An arginine on an exposed helix was the most distinctive residue of this site on a bacterial alpha/beta hydrolase, offering both a positive charge and a long stem to pack against. The binder was a 70-residue miniprotein.

Target: MSNKNVIIFHGTKGSPQGNWFPWLSAELLAKDYDVFMPHLPTPQNQDLETWLKISKRLPIDENTILIGHSCGATFIPHLLASLSTPIDKAILVSPFTGNIGIDEYDQLNASFVDERFENLDFSSLPSKTKELILFYGDNDPYVPIDQPLQLAKQLNVNPICIKNGGHLNSEGGYDNFPELLEKIHG

Starting binder: MSRRDLDPRSPDFDPDFKEYARDILEDGLAVDPETFFSLRQQRELAELRGDPGGYVDRLYAIAREAAARA

Backbone model:
Amino acid sequence: MSNKNVIIFHGTKGSPQGNWFPWLSAELLAKDYDVFMPHLPTPQNQDLETWLKISKRLPIDENTILIGHSCGATFIPHLLASLSTPIDKAILVSPFTGNIGIDEYDQLNASFVDERFENLDFSSLPSKTKELILFYGDNDPYVPIDQPLQLAKQLNVNPICIKNGGHLNSEGGYDNFPELLEKIHG
Amino acid sequence: MSRRDLDPRSPDFDPDFKEYARDILEDGLAVDPETFFSLRQQRELAELRGDPGGYVDRLYAIAREAAARA
């Protein structure tokens, strides 16, 4: 039996039942992964400290795969910085690095991109995971694409562009995400 | 795990997670207690509580079909 844990982090105002998360979970269950889909507090009680407190109660070890969308993707660098041992993979889908220009979202996301984010030692984060992968859609209607590109540069990874992928969410046609599943195949 | 109220095989098992939920609320974590279980554990707990079916069972049905294709 595989002992690999996969943890899927939704974004702001999201849930475990959104976007491609249920589809991915079913594919991973078919391969005997242990799948965690925490329902993180949002929009109420949404802040970095709370999401970190929840995540420290999840089983994270060297076989863990962390996958995050939007705010869940931006959260992963913070979580990686807190780890004492490296994990297997981190996959960031449509991350942001600052304000996206929508006031409600900028307020909800603020603690994830404040001075704590700016002060992360980005050059050390690749050592916290065996593989670090970043996806973005080139026509994301919410996140300016310079933000995921900036983060990819800071993390020293080649970002994977999904042409016409939008925000890589259900609105963008992503109830399934086979390109992501291919990166989990070991 | 030291929590006997979370162990399905313990005589102290609490299938409604009341003590766990209270601990989480006191920490300021307004989250669904199942957040801390894998989908497999959630299915096992639902079976022990006599409440099968729903979202997790549908995911497992899809997973069994996908495994048959491989």
């Amino acid at each position: 039996m595989s002992n690999k844990n996969v943890i899927i982090f939704h974004g702001t105002k999201g849930s475990p039942q959104g976007n491609w998360f249920p589809w991915l979970s079913a594919e991973l269950l078919a391969k005997d992964y242990d799948v965690f889909m925490p329902h993180l507090p949002t929009p109420q009680n949404q802040d970095l400290e709370t999401w970190l407190k929840i995540s420290k109660r999840l089983p994270i070890d060297e076989n863990t795969i962390l996958i995050g969308h939007s705010c869940g993707a931006t959260f992963i660098p913070h979580l990686l910085a807190s780890l004492s041992t490296p994990i297997d993979k981190a996959i960031l889908v449509s991350p942001f690095t600052g304000n996206i220009g929508i006031d409600e979202y900028d307020q909800l996301n603020a603690s994830f991109v404040d001075e704590r984010f700016e002060n992360l030692d980005f050059s050390s984060l690749p050592s916290k995971t065996k593989e670090l992968i970043l996806f973005y859609g080139d026509n994301d209607p919410y996140v300016p694409i310079d933000q995921p590109l900036q983060l990819a540069k800071q993390l020293n990874v080649n970002p994977i562009c999904i042409k016409n992928g939008g925000h890589l969410n259900s609105e963008g046609g992503y109830d399934n995400f086979p390109e992501l599943l291919e990166k989990i195949h070991g | 795990m030291s929590r006997r109220d979370l162990d399905p095989r313990s005589p102290d098992f609490d299938p409604d997670f009341k003590e766990y939920a209270r601990d989480i609320l006191e920490d300021g974590l307004a989250v669904d207690p199942e957040t801390f279980f894998s989908l497999r554990q959630q299915r096992e707990l639902a079976e022990l509580r006599g409440d099968p079916g729903g979202y997790v069972d549908r995911l497992y049905a899809i997973a069994r079909e996908a495994a048959a294709r491989a």

That arginine, target R57, met binder I24, D27 and F36. Nearby, binder L39 paired backbones with the target strand at V35, and binder helix 3 lay along a target helix. All structures and effects here came from computer prediction, with no experimental confirmation. Substitutions always refer to the binder, and the baseline is the best design so far.

## Mutant 1

D27N/L29I/F37H/R40K altered two salt bridges, D27 to target R57 and R40 to target D34. Binder L29 had packed on target K53 and I54, while F37 grazed target F36. Predicted binding was much weaker, and no reliable pose emerged. Asparagine cannot form a salt bridge, a plausible cost, though any of the four could have contributed.

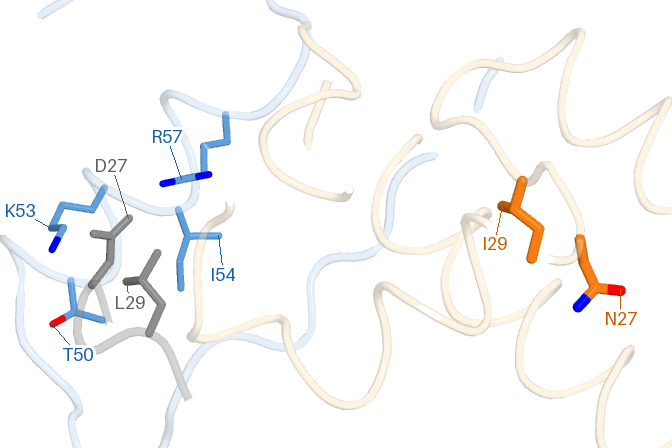
L29I and D27N on the earlier pose near target T50, K53, I54 and R57, with old side chains gray, new ones orange and target residues blue. These views use one predicted model apiece and draw its polar contacts as dashes; the description keeps to bonds found in a majority of the models.

## Mutant 2

In A30I/S38G/A63S/R69Q, S38 had rested on target F36, A63 on target A26, L29 and A30, and R69 had paired with target E27. Binder A30 had no stable contact. The set was predicted to weaken binding greatly, leaving the placement uncertain. Glycine may have loosened the loop leading into the backbone pairing, and serine may have suited the nonpolar patch poorly.

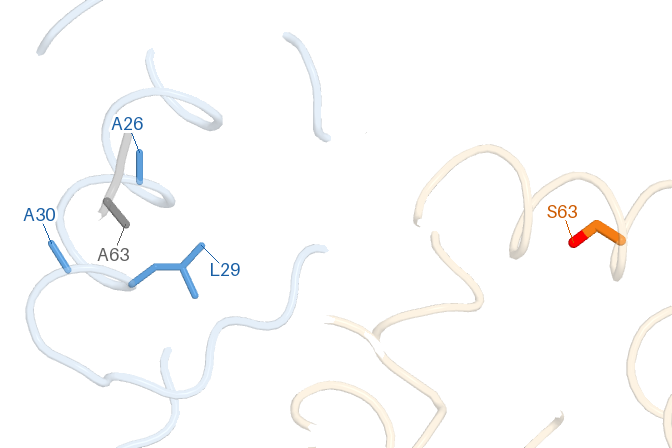
A63S on the earlier pose, beside target A26, L29 and A30.

## Mutant 3

L25I/V56I/Y60R/I62L changed two residues without lasting contacts, plus Y60 and I62, which touched target L29 and A26 respectively. Predicted binding was essentially unchanged, so the baseline stayed.

None of the new residues held a contact, and helix 3 also lost packing through Y55, L59 and A63. Meanwhile, binder D32 gained a hydrogen bond to target H39, and S38 packed on target D34. Either these gains compensated, or the helix 3 contacts were worth little.

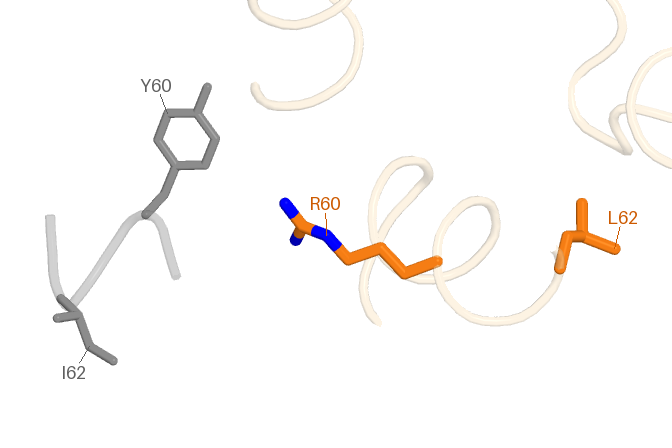
Y60R and I62L, with the old binder laid onto the new pose and no target residue close enough to draw.

## Mutant 4

L39F/R40K/L59D/A63M replaced L39, whose side chain nestled among target L29, V35 and M37, and its neighbor R40, the partner of target D34. L59 had touched target P22, and A63 the patch around target A26. Predicted binding fell sharply, with no dependable pose. Phenylalanine may have crowded the backbone pairing, while aspartate brought charge to a nonpolar contact.

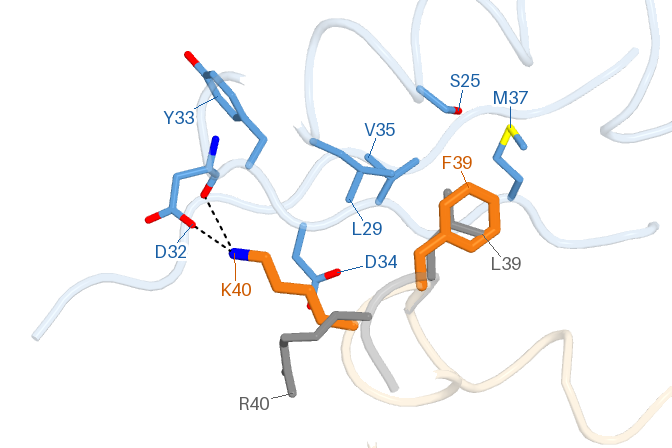
L39F and R40K near target L29, D34, V35 and M37.

## Mutant 5

T35Q/L59R/A67M/R69K involved T35, which packed on target P38 and hydrogen-bonded to the backbone of target H39. L59, A67 and R69 had met target P22, A30 (lightly) and E27. Binding was predicted to be far weaker, and the complex was not modelled with confidence. Glutamine's polar group sits farther out than threonine's, so it may have overshot that backbone.

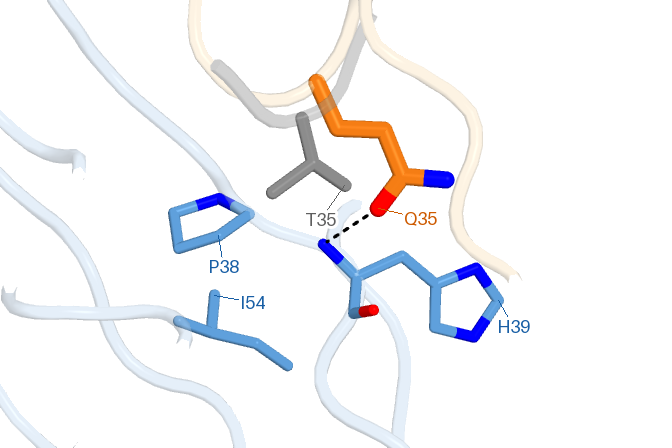
T35Q beside target P38, H39 and I54.

## Mutant 6

E26R/Q42R/Y60D/R69E changed charge at four positions. E26 and Q42 had no regular partners, Y60 lay on target L29, and R69 bridged to target E27. Predicted binding was reduced. Without a trustworthy pose the cause remained open, though aspartate is a poor helix former and an awkward neighbor for leucine.

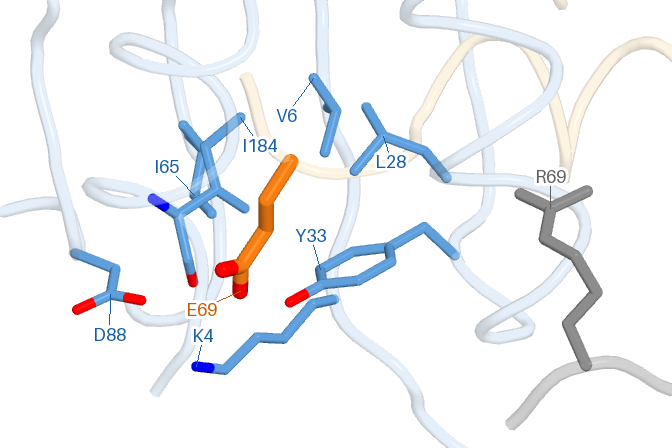
R69E on the earlier pose, with target residues including L28, Y33 and D88.

## Mutant 7

V31A/Y55W/L59Y/A70Q changed V31, which packed on target P41 and I54, along with Y55 and L59, which touched target Q17 and P22. A70 was free of steady contacts. This combination was predicted to weaken binding.

Binder Y59 reached target P22, S25 and M37, but A31 lost the valine's packing. W55 only brushed target Q17, as Q70 did target K31. A broader contact from helix 3 apparently did not offset the other changes.

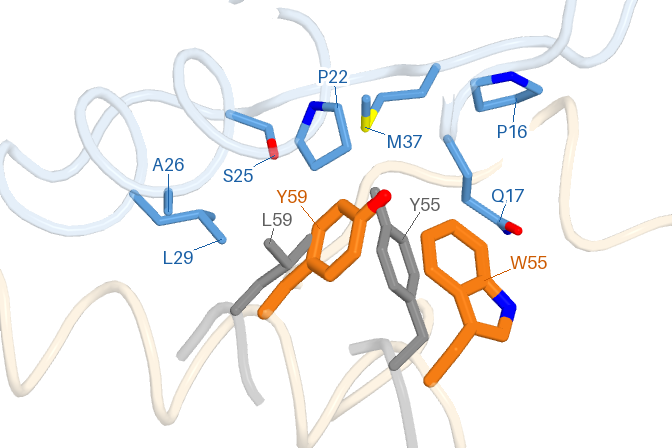
L59Y and Y55W near target Q17, P22, S25 and M37.

## Mutant 8

L29A/Y60T/A66L/R69E shortened the leucine lying on target K53 and I54. Y60 had touched target L29, A66 had skimmed target E27 and A30, and R69 had paired with E27. Predicted binding was weaker, and the pose was unreliable. Alanine probably left the lysine stem and isoleucine uncovered, although its effect was not isolated.

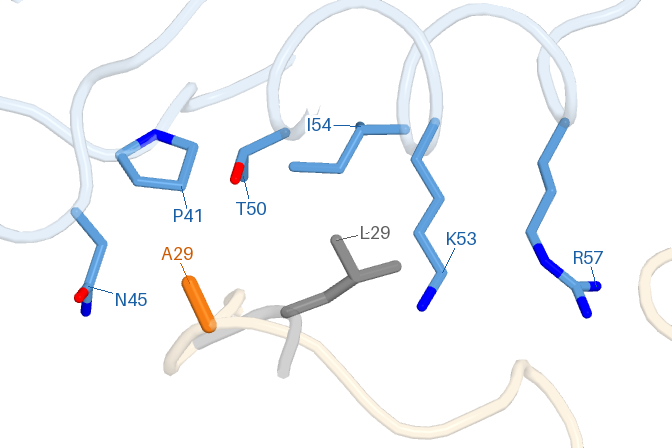
L29A facing target T50, K53, I54 and R57.

## Mutant 9

D27Y/S38L/L39K/R40Y replaced the partners of target R57 and D34, the serine on target F36, and the leucine among target L29, V35 and M37. A large reduction in binding was predicted, with no convincing placement. Removing two salt bridges while putting lysine into a hydrophobic patch offered several likely explanations.

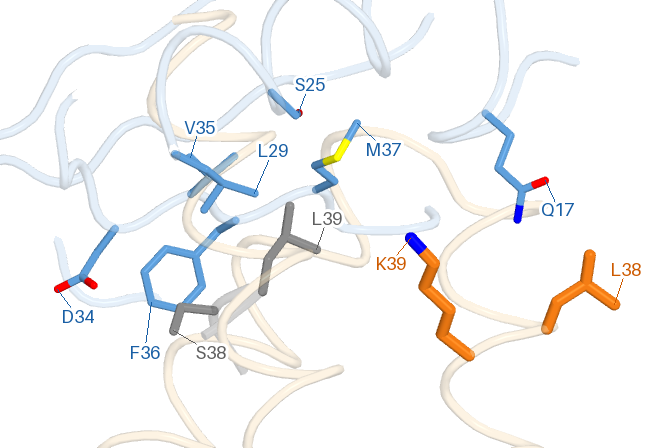
L39K and S38L on the earlier pose, near target L29, V35, F36 and M37.

## Mutant 10

Before I24Q/T35S/Q41L/Y55Q, I24 packed on target R57, T35 met target P38 and H39, Q41 grazed target F36, and Y55 touched target Q17. Predicted binding was greatly reduced, and the pose could not be trusted. Serine kept the hydroxyl but lacked threonine's methyl, so packing may have suffered there as well as at position 24.

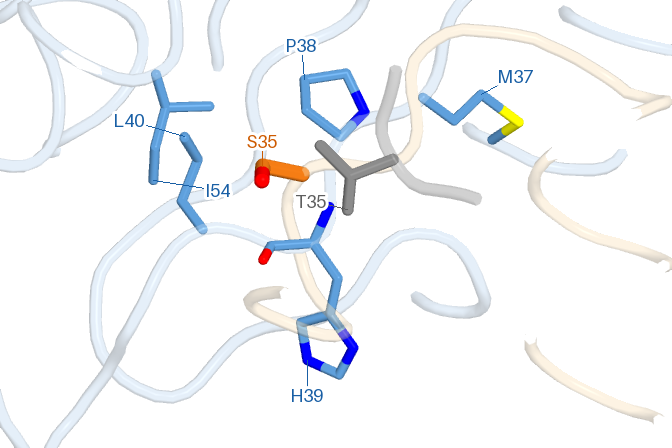
T35S on the earlier pose, beside target P38, H39 and I54.

## Mutant 11

T35V/F37Y/R40Y/Y55K changed the residues that bonded to target H39 and D34 (T35 and R40) and those touching target F36 and Q17 (F37, faintly, and Y55). The mutant was predicted to bind much more weakly and had no well-defined pose. Valine mimics threonine's shape without its hydroxyl, so polar contacts may have been lost at both 35 and 40.

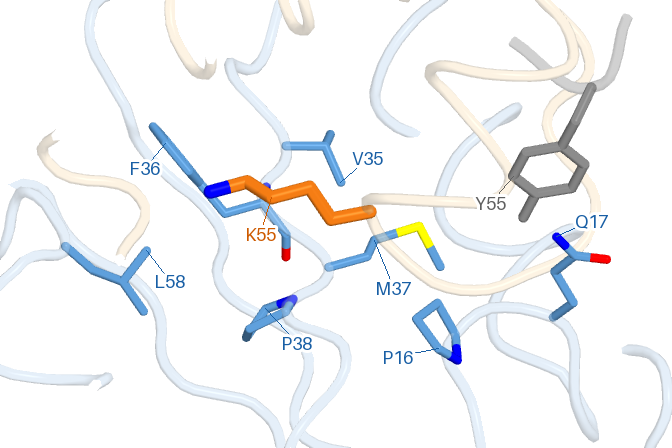
Y55K on the earlier pose, with target residues including P16, Q17 and M37.

## Mutant 12

I24D/V31T/T35H/A63I altered four packing residues: I24 on target R57, V31 on target P41 and I54, T35 on target P38, and A63 around target A26. Predicted binding dropped steeply, leaving no credible pose. Aspartate might in principle pair with R57, but it gave up nonpolar contact, and histidine may have been too bulky at 35.

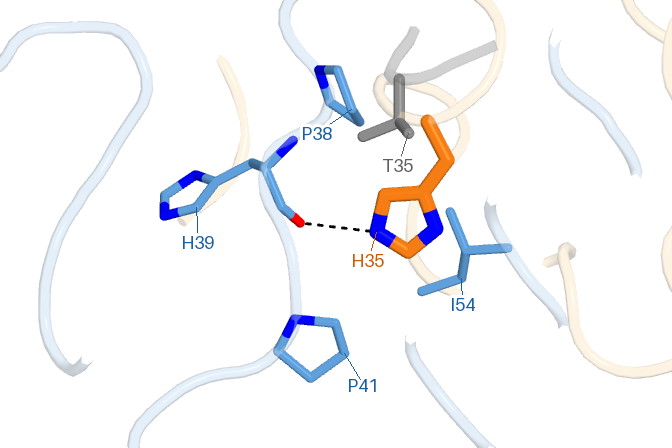
T35H near target P38, H39, P41 and I54.

## Mutant 13

L29M/L39V/R40H/A67S exchanged the leucines on target K53/I54 and L29/V35/M37, the arginine paired with target D34, and an alanine just reaching target A30. Predicted binding was weaker, with the placement in doubt. Valine has less reach than leucine, and histidine is short and mostly uncharged, so the grip on the target strand may have loosened.

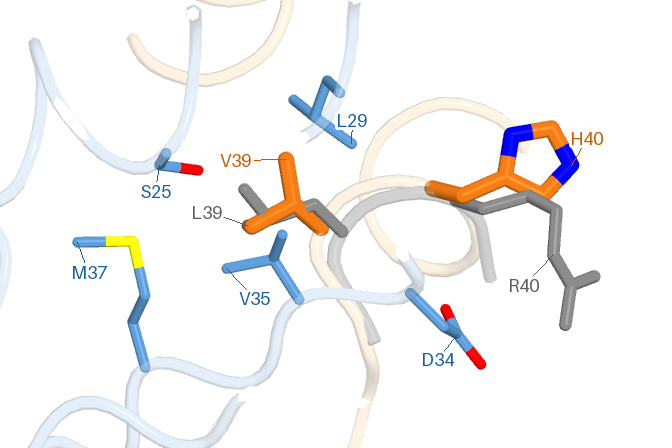
L39V and R40H near target L29, D34, V35 and M37.

## Mutant 14

In F37L/Y60R/I62M/R69E, F37 had scarcely touched target F36, while Y60, I62 and R69 had met target L29, A26 and E27. These substitutions were predicted to strengthen binding greatly, and the mutant became the baseline.

The pose shifted. L37 still only grazed target F36, M62 packed on target Q17, and R60 and E69 had no steady partners. Binder R3 gained a hydrogen bond to the backbone of target R57, and Y20 also bonded to R57. Lost contacts included binder V31 with target I54, T35's bond to target H39, and Y55 with target Q17.

Closer engagement of R57 may explain the gain, but no single substitution could be credited. Y60R had appeared in a neutral mutant and R69E in two with weaker predicted binding, so context evidently mattered.

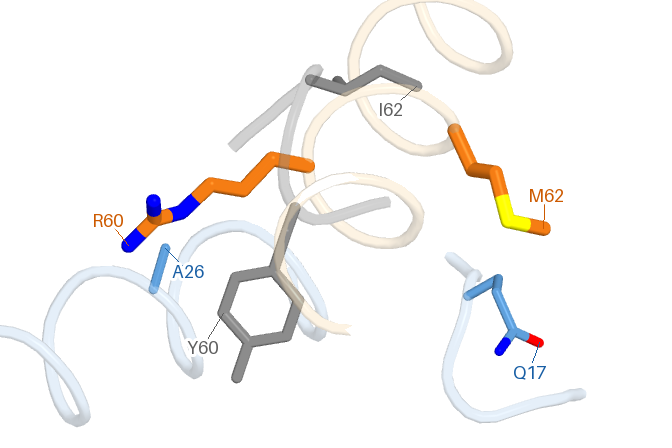
I62M and Y60R near target Q17 and A26, with the old binder laid onto the new pose.

## Mutant 15

P15S/E26R/M62I/A70L changed three residues without stable target contacts and returned M62, then on target Q17, to isoleucine. Predicted binding was improved, making this the new baseline.

None of the four new residues touched the target consistently, yet the pose moved again. Y20 switched to the backbone of target R57, R3 lost its bond there, and T35 regained its bond to target H39. R40 traded its salt bridge with target D34 for a hydrogen bond to the backbone of target Y33. The effect was presumably indirect, since local contacts did not explain it.

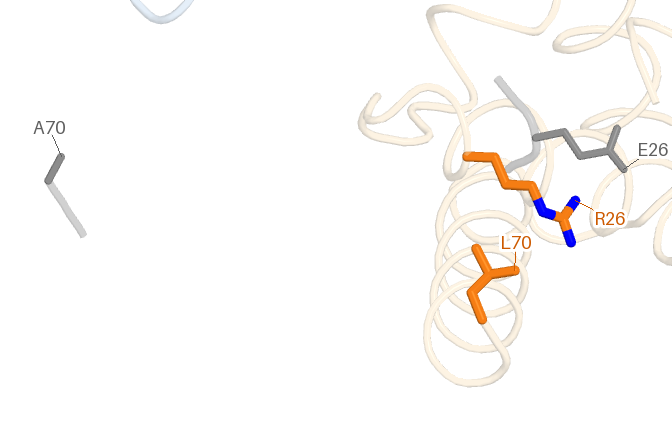
A70L and E26R, with the old binder laid onto the new pose and no target residue near enough to show.

## Mutant 16

L29I/D32S/S38I/Q41K changed binder L29, on target K53 and I54, and S38, which now hydrogen-bonded to target D34 and packed on target F36. D32 and Q41 had lightly touched target H39 and F36. Predicted binding was far weaker, with no secure pose. As with glycine and leucine earlier, isoleucine at 38 removed a hydroxyl, and branching at 29 may also have fitted poorly.

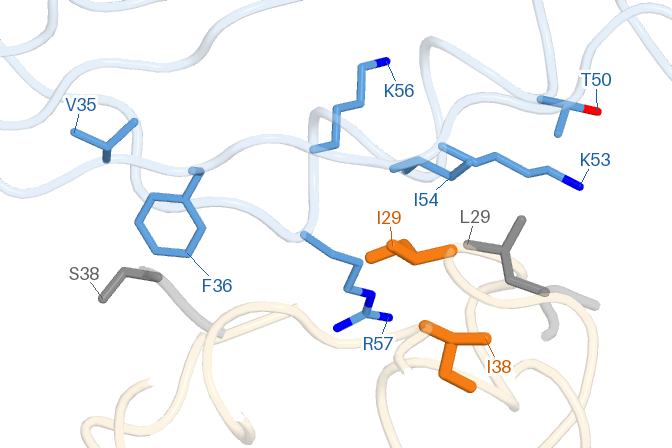
L29I and S38I on the earlier pose, near target F36, K53, I54 and R57.

## What the predictions favored

The best design was mutant 15, carrying P15S/E26R/F37L/Y60R/R69E/A70L relative to the start. It had a confidently modelled interface and much stronger predicted binding.

Final binder: MSRRDLDPRSPDFDSDFKEYARDILRDGLAVDPETFLSLRQQRELAELRGDPGGYVDRLRAIAREAAAEL

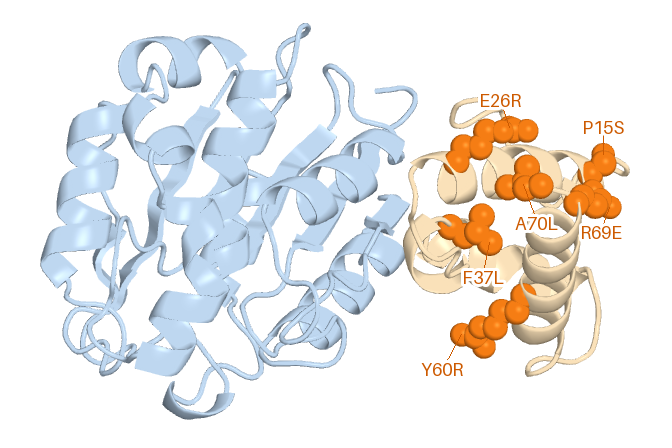
The final complex, with the target pale blue, the binder pale orange and side chains differing from the start as orange spheres.

The predictions favored holding two neighboring features of the target, though substitutions always came in groups, so individual preferences remained inferences. At the target helix bearing K53, I54 and R57, the binder used an acid at 27 for the salt bridge and Y20 for a hydrogen bond to the R57 backbone. Hydrophobic I24, L29 and F36 covered the stems and the isoleucine, while binder R3 packed on target F36 and P59.

Along target D32 to H39, the favored residues were threonine at 35 for packing and hydrogen bonding, a small hydroxyl-bearing serine at 38, leucine at 39 beside the backbone pairing, and arginine at 40 to reach the target backbone.

Every mutant that altered binder 24, 27, 29, 35, 38, 39 or 40 had weaker predicted binding, even with similar side chains. Helix 3, which kept no firm contacts in the final model, and positions outside the interface offered more room for change. The predictions argued against adding bulk or charge at 39, removing the acid at 27, or trimming the nonpolar cover on target K53, I54 and R57.